# Mutating a minibinder against coiled-coil domain-containing protein 25

The target is coiled-coil domain-containing protein 25 from Aculeata.

Target sequence: MVYYFTSEVVQPSVTLFMGVDQYENDDLIKWGWPEDVWFHVDKYSSAHVYLRLRLGQTIDDIPSVVLEDAAQLVKANSIEGNKMNDIDVVYTMWSNLKKTPGMEIGQVGFHKDKDVRKIHVAKRINTVVNRLNKTKRSEQVNLRSEREQRDRNEREDKKRLLREQKEREKAEEKRRKEEAEMRSYNSLFNTSNMTSNVENSGYDSDDFM

Starting binder: WRERFKRIKRVNVGELTLEELRIYKRFLYRFFIQGGPDEEEIDEIAELYLRLKEQQRRLREEAQ

All structures and binding effects described here are computed rather than measured.

## Charged contacts and the Phe32 site

Round 1 introduces R60E into helix 3 of the starting binder, the first incumbent. Arg60 rests against target Glu104 and forms a salt bridge with it. Benchmarked against the incumbent, the variant ranks about equally for predicted binding, and the incumbent stays. Glu60 puts a negative charge near Glu104 at no evident cost, suggesting that the original bridge contributes little.

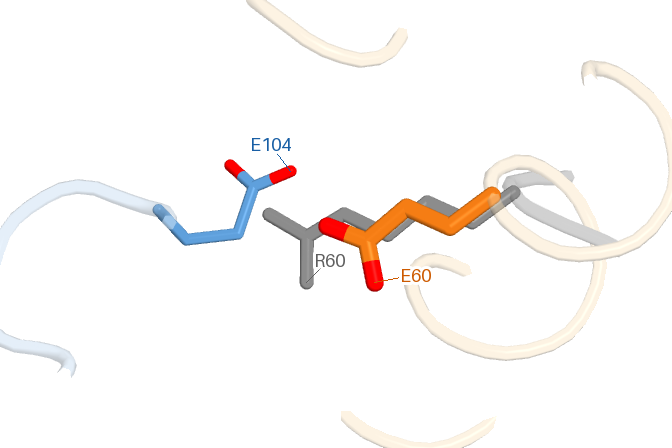
R60E beside target Glu104, with the old side chain in gray, the new one in orange and the target in blue. Only one of the repeated predictions is pictured each time, with dashes for its possible hydrogen bonds; the text counts only contacts that most of the models share.

Round 2 makes F32L in helix 2, where binder Phe32 lies against target Asn77, Ser78, Ile79 and Asn82. This binder is expected to bind far less avidly than the incumbent and is dropped. It has no reliably modelled placement on the target. Leucine remains hydrophobic, so the site probably depends on the size or flat shape of the phenyl ring.

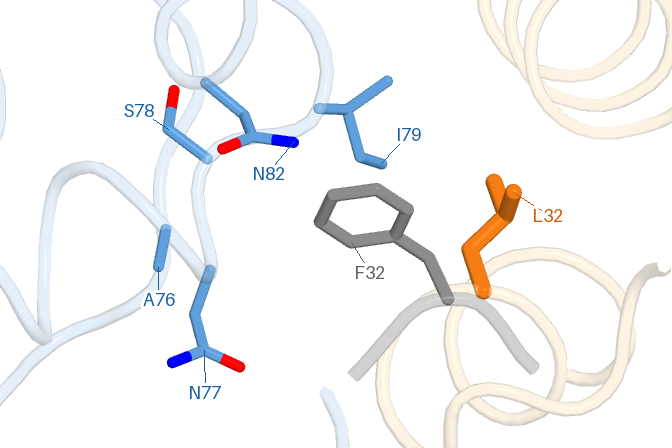
F32L with target Ala76, Asn77, Ser78, Ile79 and Asn82.

Round 3 tests R26K in helix 2. Binder Arg26 contacts target Asp21, Gln22 and Tyr23, forming a salt bridge with Asp21. After R26K, the binder is predicted to hold the target more loosely, and the mutation is discarded. Lys26 loses the bridge and the Gln22 contact. Binder Tyr29 gains a hydrogen bond to the backbone of target Ser46, but binder Ile33 loses target Val20. Arginine's longer reach and broad guanidinium group may matter more than charge alone.

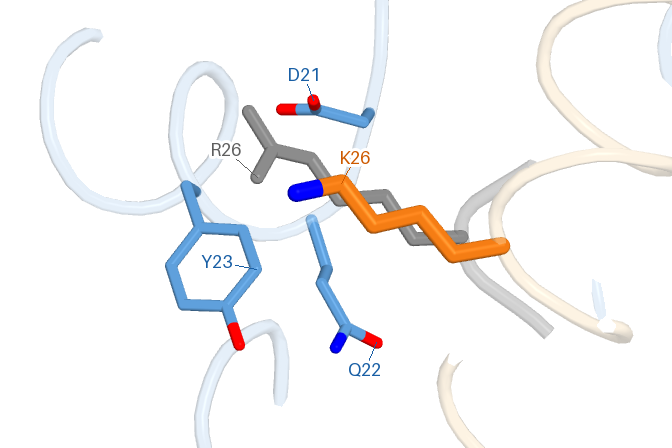
R26K with target Asp21, Gln22 and Tyr23.

Round 4 pairs F32N, at the ring covering target Asn77 to Ile79 and Asn82, with A46V in helix 3, where alanine only grazes target Ile79. It would seem that the pair leaves predicted affinity much lower, so neither is kept. The binding geometry is uncertain. Exchanging the ring for a small polar amide could suffice to explain this, although valine's share is unknown.

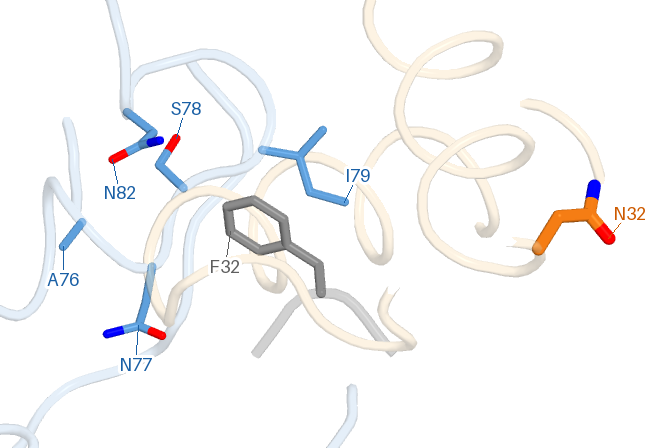
F32N laid onto the earlier design's pose, with target Ala76, Asn77, Ser78, Ile79 and Asn82.

## Along helix 2 and its neighbours

Round 5 combines I33F and G35W in helix 2. Binder Ile33 nestles against target Tyr3, Met18 and Val20, and its backbone hydrogen-bonds to target Lys136; Gly35 has no lasting target contact. After these mutations, computed affinity is much lower, and the incumbent stands. No dependable complex emerges. An aromatic ring may crowd the space that isoleucine fills, or tryptophan may disturb the helix end, where glycine allows unusual backbone angles.

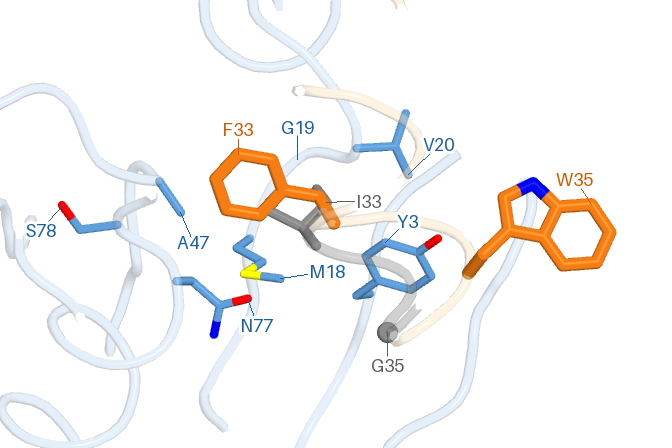
I33F and G35W near target Tyr3, Met18, Val20 and Ala47.

Round 6 mutates the same isoleucine with I33Y and adds Q34E, at a glutamine that brushes target Tyr3 and Lys136. Adding these to the binder is predicted to make binding far weaker, and both are set aside. The model cannot settle on a placement. A second aromatic at position 33 strengthens the suspicion of crowding, though neither is tested alone.

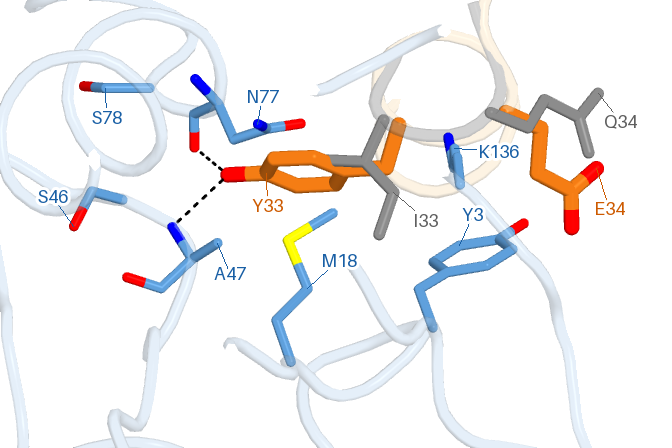
I33Y and Q34E near target Tyr3, Met18, Asn77 and Lys136.

Round 7 makes L28Q in helix 2, where the leucine has only marginal contact with target Ile79. Against the incumbent, the variant ranks far lower for predicted binding and is not retained. Its position on the target is unresolved. So small a contact hardly explains the loss; leucine may instead support the binder's own fold, which a polar side chain could unsettle.

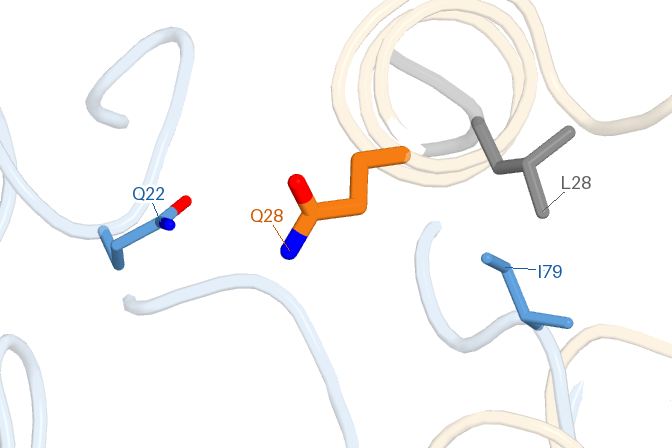
L28Q laid onto the earlier design's pose, with target Gln22 and Ile79.

Round 8 joins R26K, at the arginine bridging to target Asp21, with L28F, at the leucine beside target Ile79. This binder is expected to bind much less avidly, leaving the incumbent in place. No trustworthy arrangement is found. The drop exceeds that for R26K alone, so phenylalanine probably adds a penalty, perhaps by fitting poorly into leucine's space.

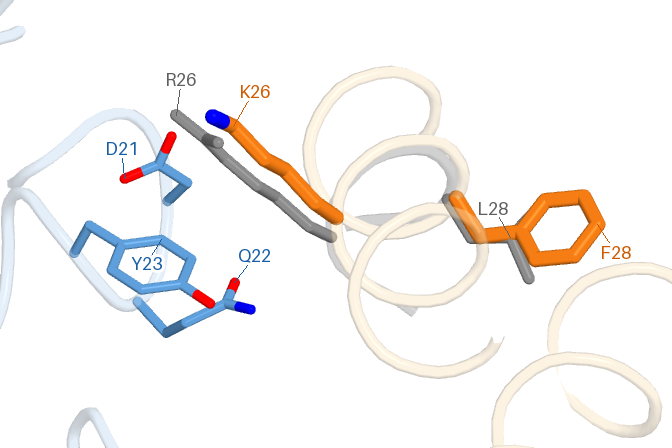
The R26K and L28F variant near target Asp21, Gln22 and Tyr23.

Round 9 combines F32N, again at the ring over target Asn77 to Ile79, with Y49F in helix 3, where tyrosine leans on target Ser45 and Ile79. The binder is predicted to hold on far more loosely, and the pair is dropped. The complex is again poorly defined. F32N, shared with round 4, is the likelier cause, since Y49F removes only a hydroxyl.

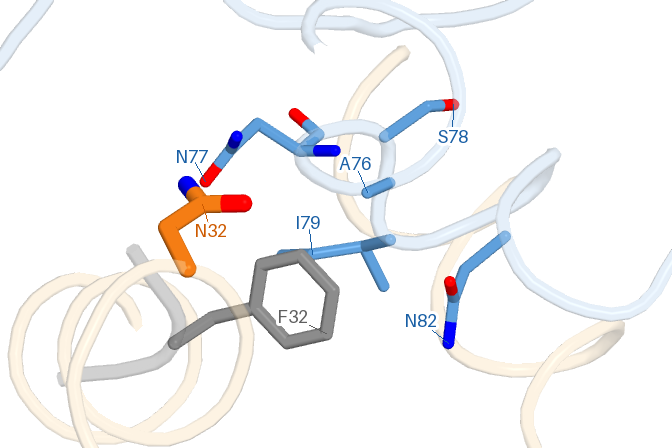
F32N from the F32N and Y49F variant, laid onto the earlier design's pose near target Asn77, Ser78, Ile79 and Asn82.

Round 10 tries F32V at the same ring together with E39I, at a loop glutamate that skims target Lys83. The pair appears to leave computed affinity much lower and is not adopted. No bound geometry can be assigned with assurance. Valine covers even less surface than leucine, consistent with a need for the ring, while the effect of E39I cannot be separated.

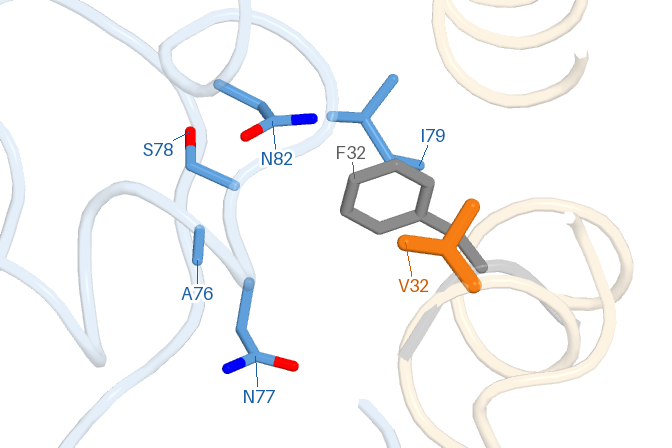
F32V with target Ala76, Asn77, Ser78, Ile79 and Asn82.

## Around target Glu104, Asp21 and Tyr3

Round 11 makes E39D, at the glutamate near target Lys83, and R60L, at the arginine paired with target Glu104. Predicted affinity is higher, and this variant becomes the incumbent. The backbone of Asp39 hydrogen-bonds to Lys83. Leu60 scarcely reaches Glu104, which instead forms a salt bridge with binder Arg22 and a hydrogen bond with binder Gln56. These substitute partners may help explain why Arg60 is dispensable, but neither mutation can be credited alone.

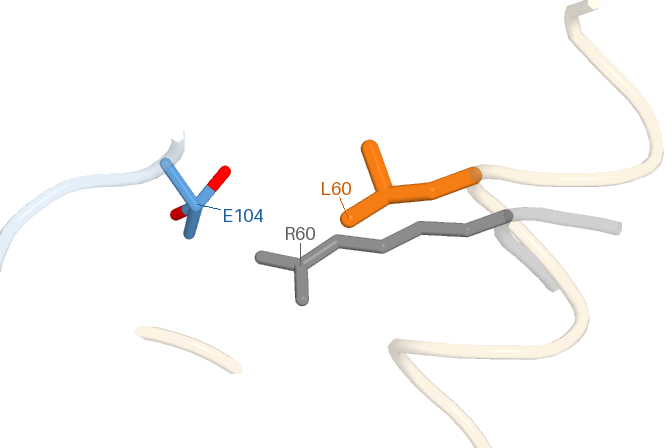
R60L beside target Glu104.

Round 12 introduces Y29E in helix 2 and D38N in the loop. In the incumbent, Tyr29 spans target Val20, Asp21, Ser46 and Ala47 and hydrogen-bonds to the Ala47 backbone; Asp38 has no persistent target partner. The pair should make little difference to predicted binding, and the incumbent stays. Glu29 contacts Asp21 and Gln22, hydrogen-bonding to the latter's backbone, while Asn38 remains unengaged. Binder Gln34 gains target Tyr3, but binder Arg26 and Ala46 lose target Gln22 and Ile79, respectively. The gains and losses plausibly cancel.

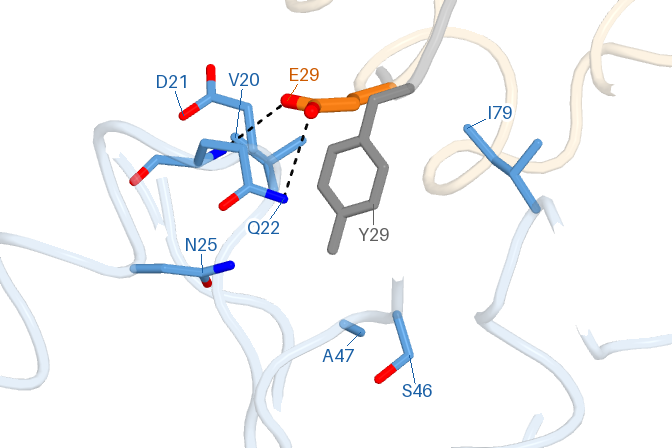
Y29E near target Val20, Asp21, Gln22, Ser46 and Ala47.

Round 13 pairs R26K, replacing the salt-bridge partner of target Asp21, with L28M, at the fringe of target Ile79. Benchmarked against the incumbent, the variant ranks far lower for predicted binding and is discarded. Lys26 again lacks the bridge and the Gln22 contact, while Met28 touches Ile79 as lightly as leucine does. The contacts do not explain why the drop exceeds round 3's, though a specific structural need for Leu28 would fit all three replacements.

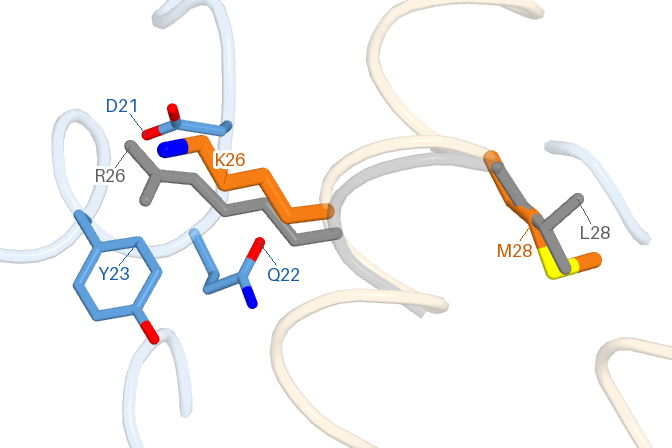
The R26K and L28M variant near target Asp21, Gln22 and Tyr23.

Round 14 tests R30H in helix 2. Binder Arg30 lies against target Val20 and Asp21 and forms a salt bridge with the latter. This binder is expected to bind less avidly, so arginine stays. His30 keeps both neighbours but offers Asp21 only a hydrogen bond. Binder Arg26 also loses target Gln22, and binder Tyr29 loses Val20 and Asp21. A shorter, mostly neutral side chain probably serves this acidic spot less well.

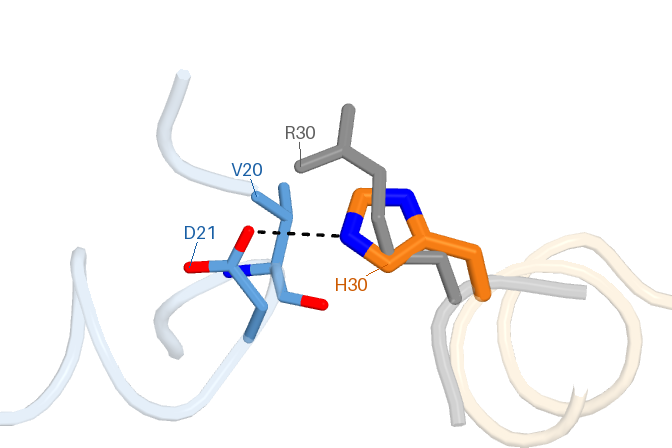
R30H with target Val20 and Asp21.

Round 15 combines Q34L, at the glutamine lightly touching target Tyr3 and Lys136, with Y49F, at the tyrosine against target Ser45 and Ile79. The binder is predicted to grip the target more loosely, and neither is kept. Leu34 settles against Tyr3 and Phe49 retains both neighbours, so the contacts offer no clear explanation. Losing polar groups at either position may carry a cost.

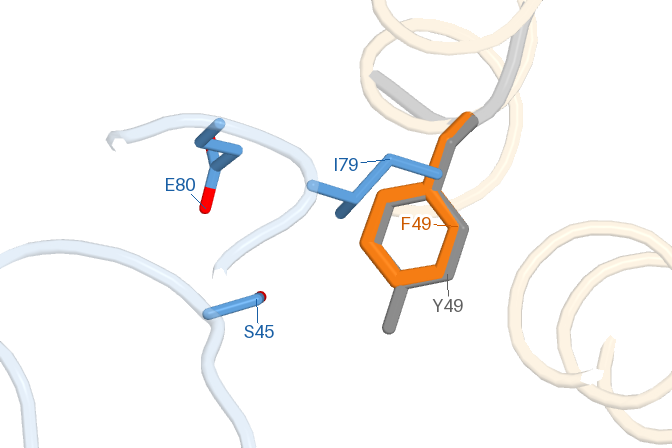
Y49F with target Ser45, Ile79 and Glu80.

## The Ile79 patch and helix 1

Round 16 makes I42T and A46H in helix 3. Binder Ile42 grazes target Asn82 and Lys83, and Ala46 sits against target Ile79. It would seem that the pair leaves predicted affinity higher, and both mutations enter the incumbent. His46 reaches Ile79 and Lys83, while Thr42 only brushes Lys83. Binder Tyr49 trades its packing against target Ser45 for a hydrogen bond, and the backbone of binder Gln34 bonds to target Lys136. The Arg22 bridge and Asp39 hydrogen bond from round 11 disappear. Histidine's wider coverage may help, but its contribution is not isolated.

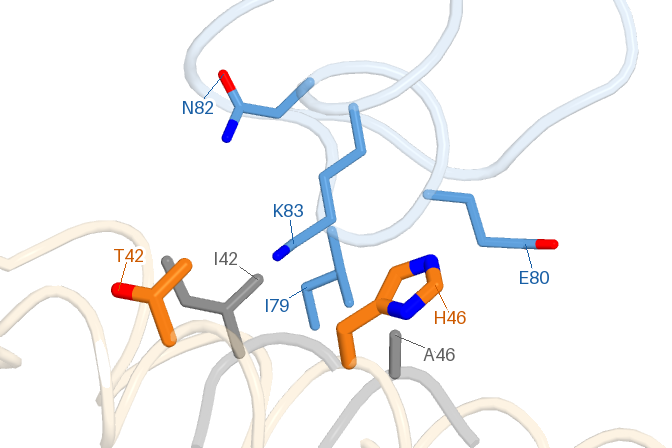
A46H and I42T with target Ile79, Glu80, Asn82 and Lys83.

Round 17 pairs F32Y, at the ring against target Asn77 to Ile79 and Asn82, with I45W, at a helix 3 isoleucine resting on Ile79. Computed affinity is much lower, and the incumbent stands. Tyr32 hydrogen-bonds to target Asn82 and the Ala76 backbone, but Trp45 makes little contact with Ile79, and binder Gln34 loses its bond to target Lys136. The new hydrogen bonds may not repay the cost of burying a hydroxyl, or tryptophan may be too bulky.

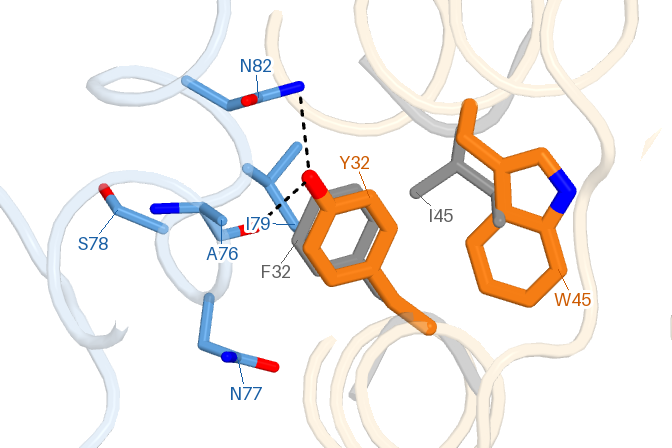
F32Y and I45W with target Ala76, Asn77, Ser78, Ile79 and Asn82.

Round 18 makes R4E in helix 1, where the arginine has no sustained contact with the target. Adding it is predicted to make binding tighter, and the variant becomes the incumbent. Glu4 also stays clear of the target. Binder Arg26 exchanges target Tyr23 for Ile105, and binder Tyr29 gains target Gln22 and a hydrogen bond to Asn25. Binder Gln34 loses its bond to target Lys136, and binder Ile45 loses Ile79. The effect is presumably indirect, perhaps from relieving repulsion within the binder's basic first helix.

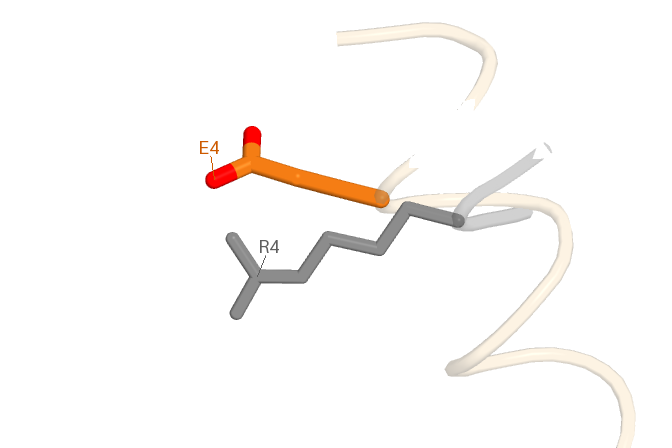
R4E, with no target residue close enough to be drawn.

## The interface as a whole

The best design overall comes from round 18 and carries R4E, E39D, I42T, A46H and R60L. It is predicted to bind far better than the starting binder, with a confidently modelled interface.

Final binder: WREEFKRIKRVNVGELTLEELRIYKRFLYRFFIQGGPDDEETDEIHELYLRLKEQQRRLLEEAQ

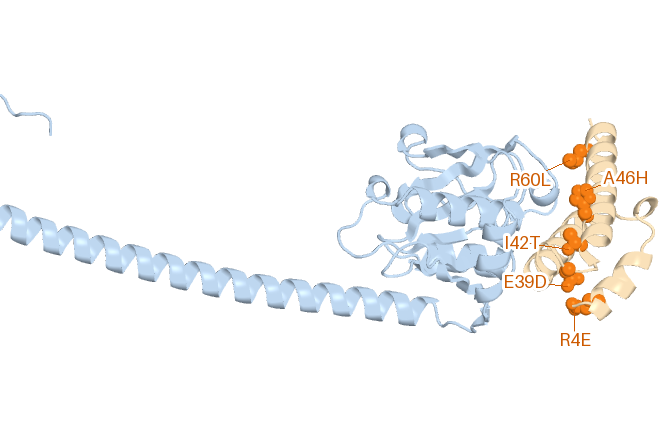
The final complex, with the target in pale blue, the binder in pale orange and side chains that differ from the start as orange spheres.

The predictions favor a hydrophobic centre on binder helix 2: Phe32 against target Asn77, Ser78, Ile79 and Asn82, and Ile33 against target Tyr3, Met18, Val20, Ala47 and Asn77, supported by Leu28. They also favor arginine at binder positions 26 and 30, near target Asp21 and Gln22, although neither forms a salt bridge in the final model. Neighbouring position 29 appears more tolerant.

On helix 3, the favored design covers target Ile79 with His46 and Tyr49, and sets Leu50 against target Glu80. Complementary charges surround the centre: binder Arg22, Asp38, Asp43 and Lys53 pair with target Glu104, Arg124, Lys83 and Glu80, respectively, though these pairings are not tested individually. Position 60 needs no positive charge, and glutamate is preferred to arginine at position 4.

The predictions argue against replacing Phe32 or Leu28, against lysine at position 26 or histidine at 30, and, less certainly because they appear only in paired mutations, against aromatic side chains at position 33.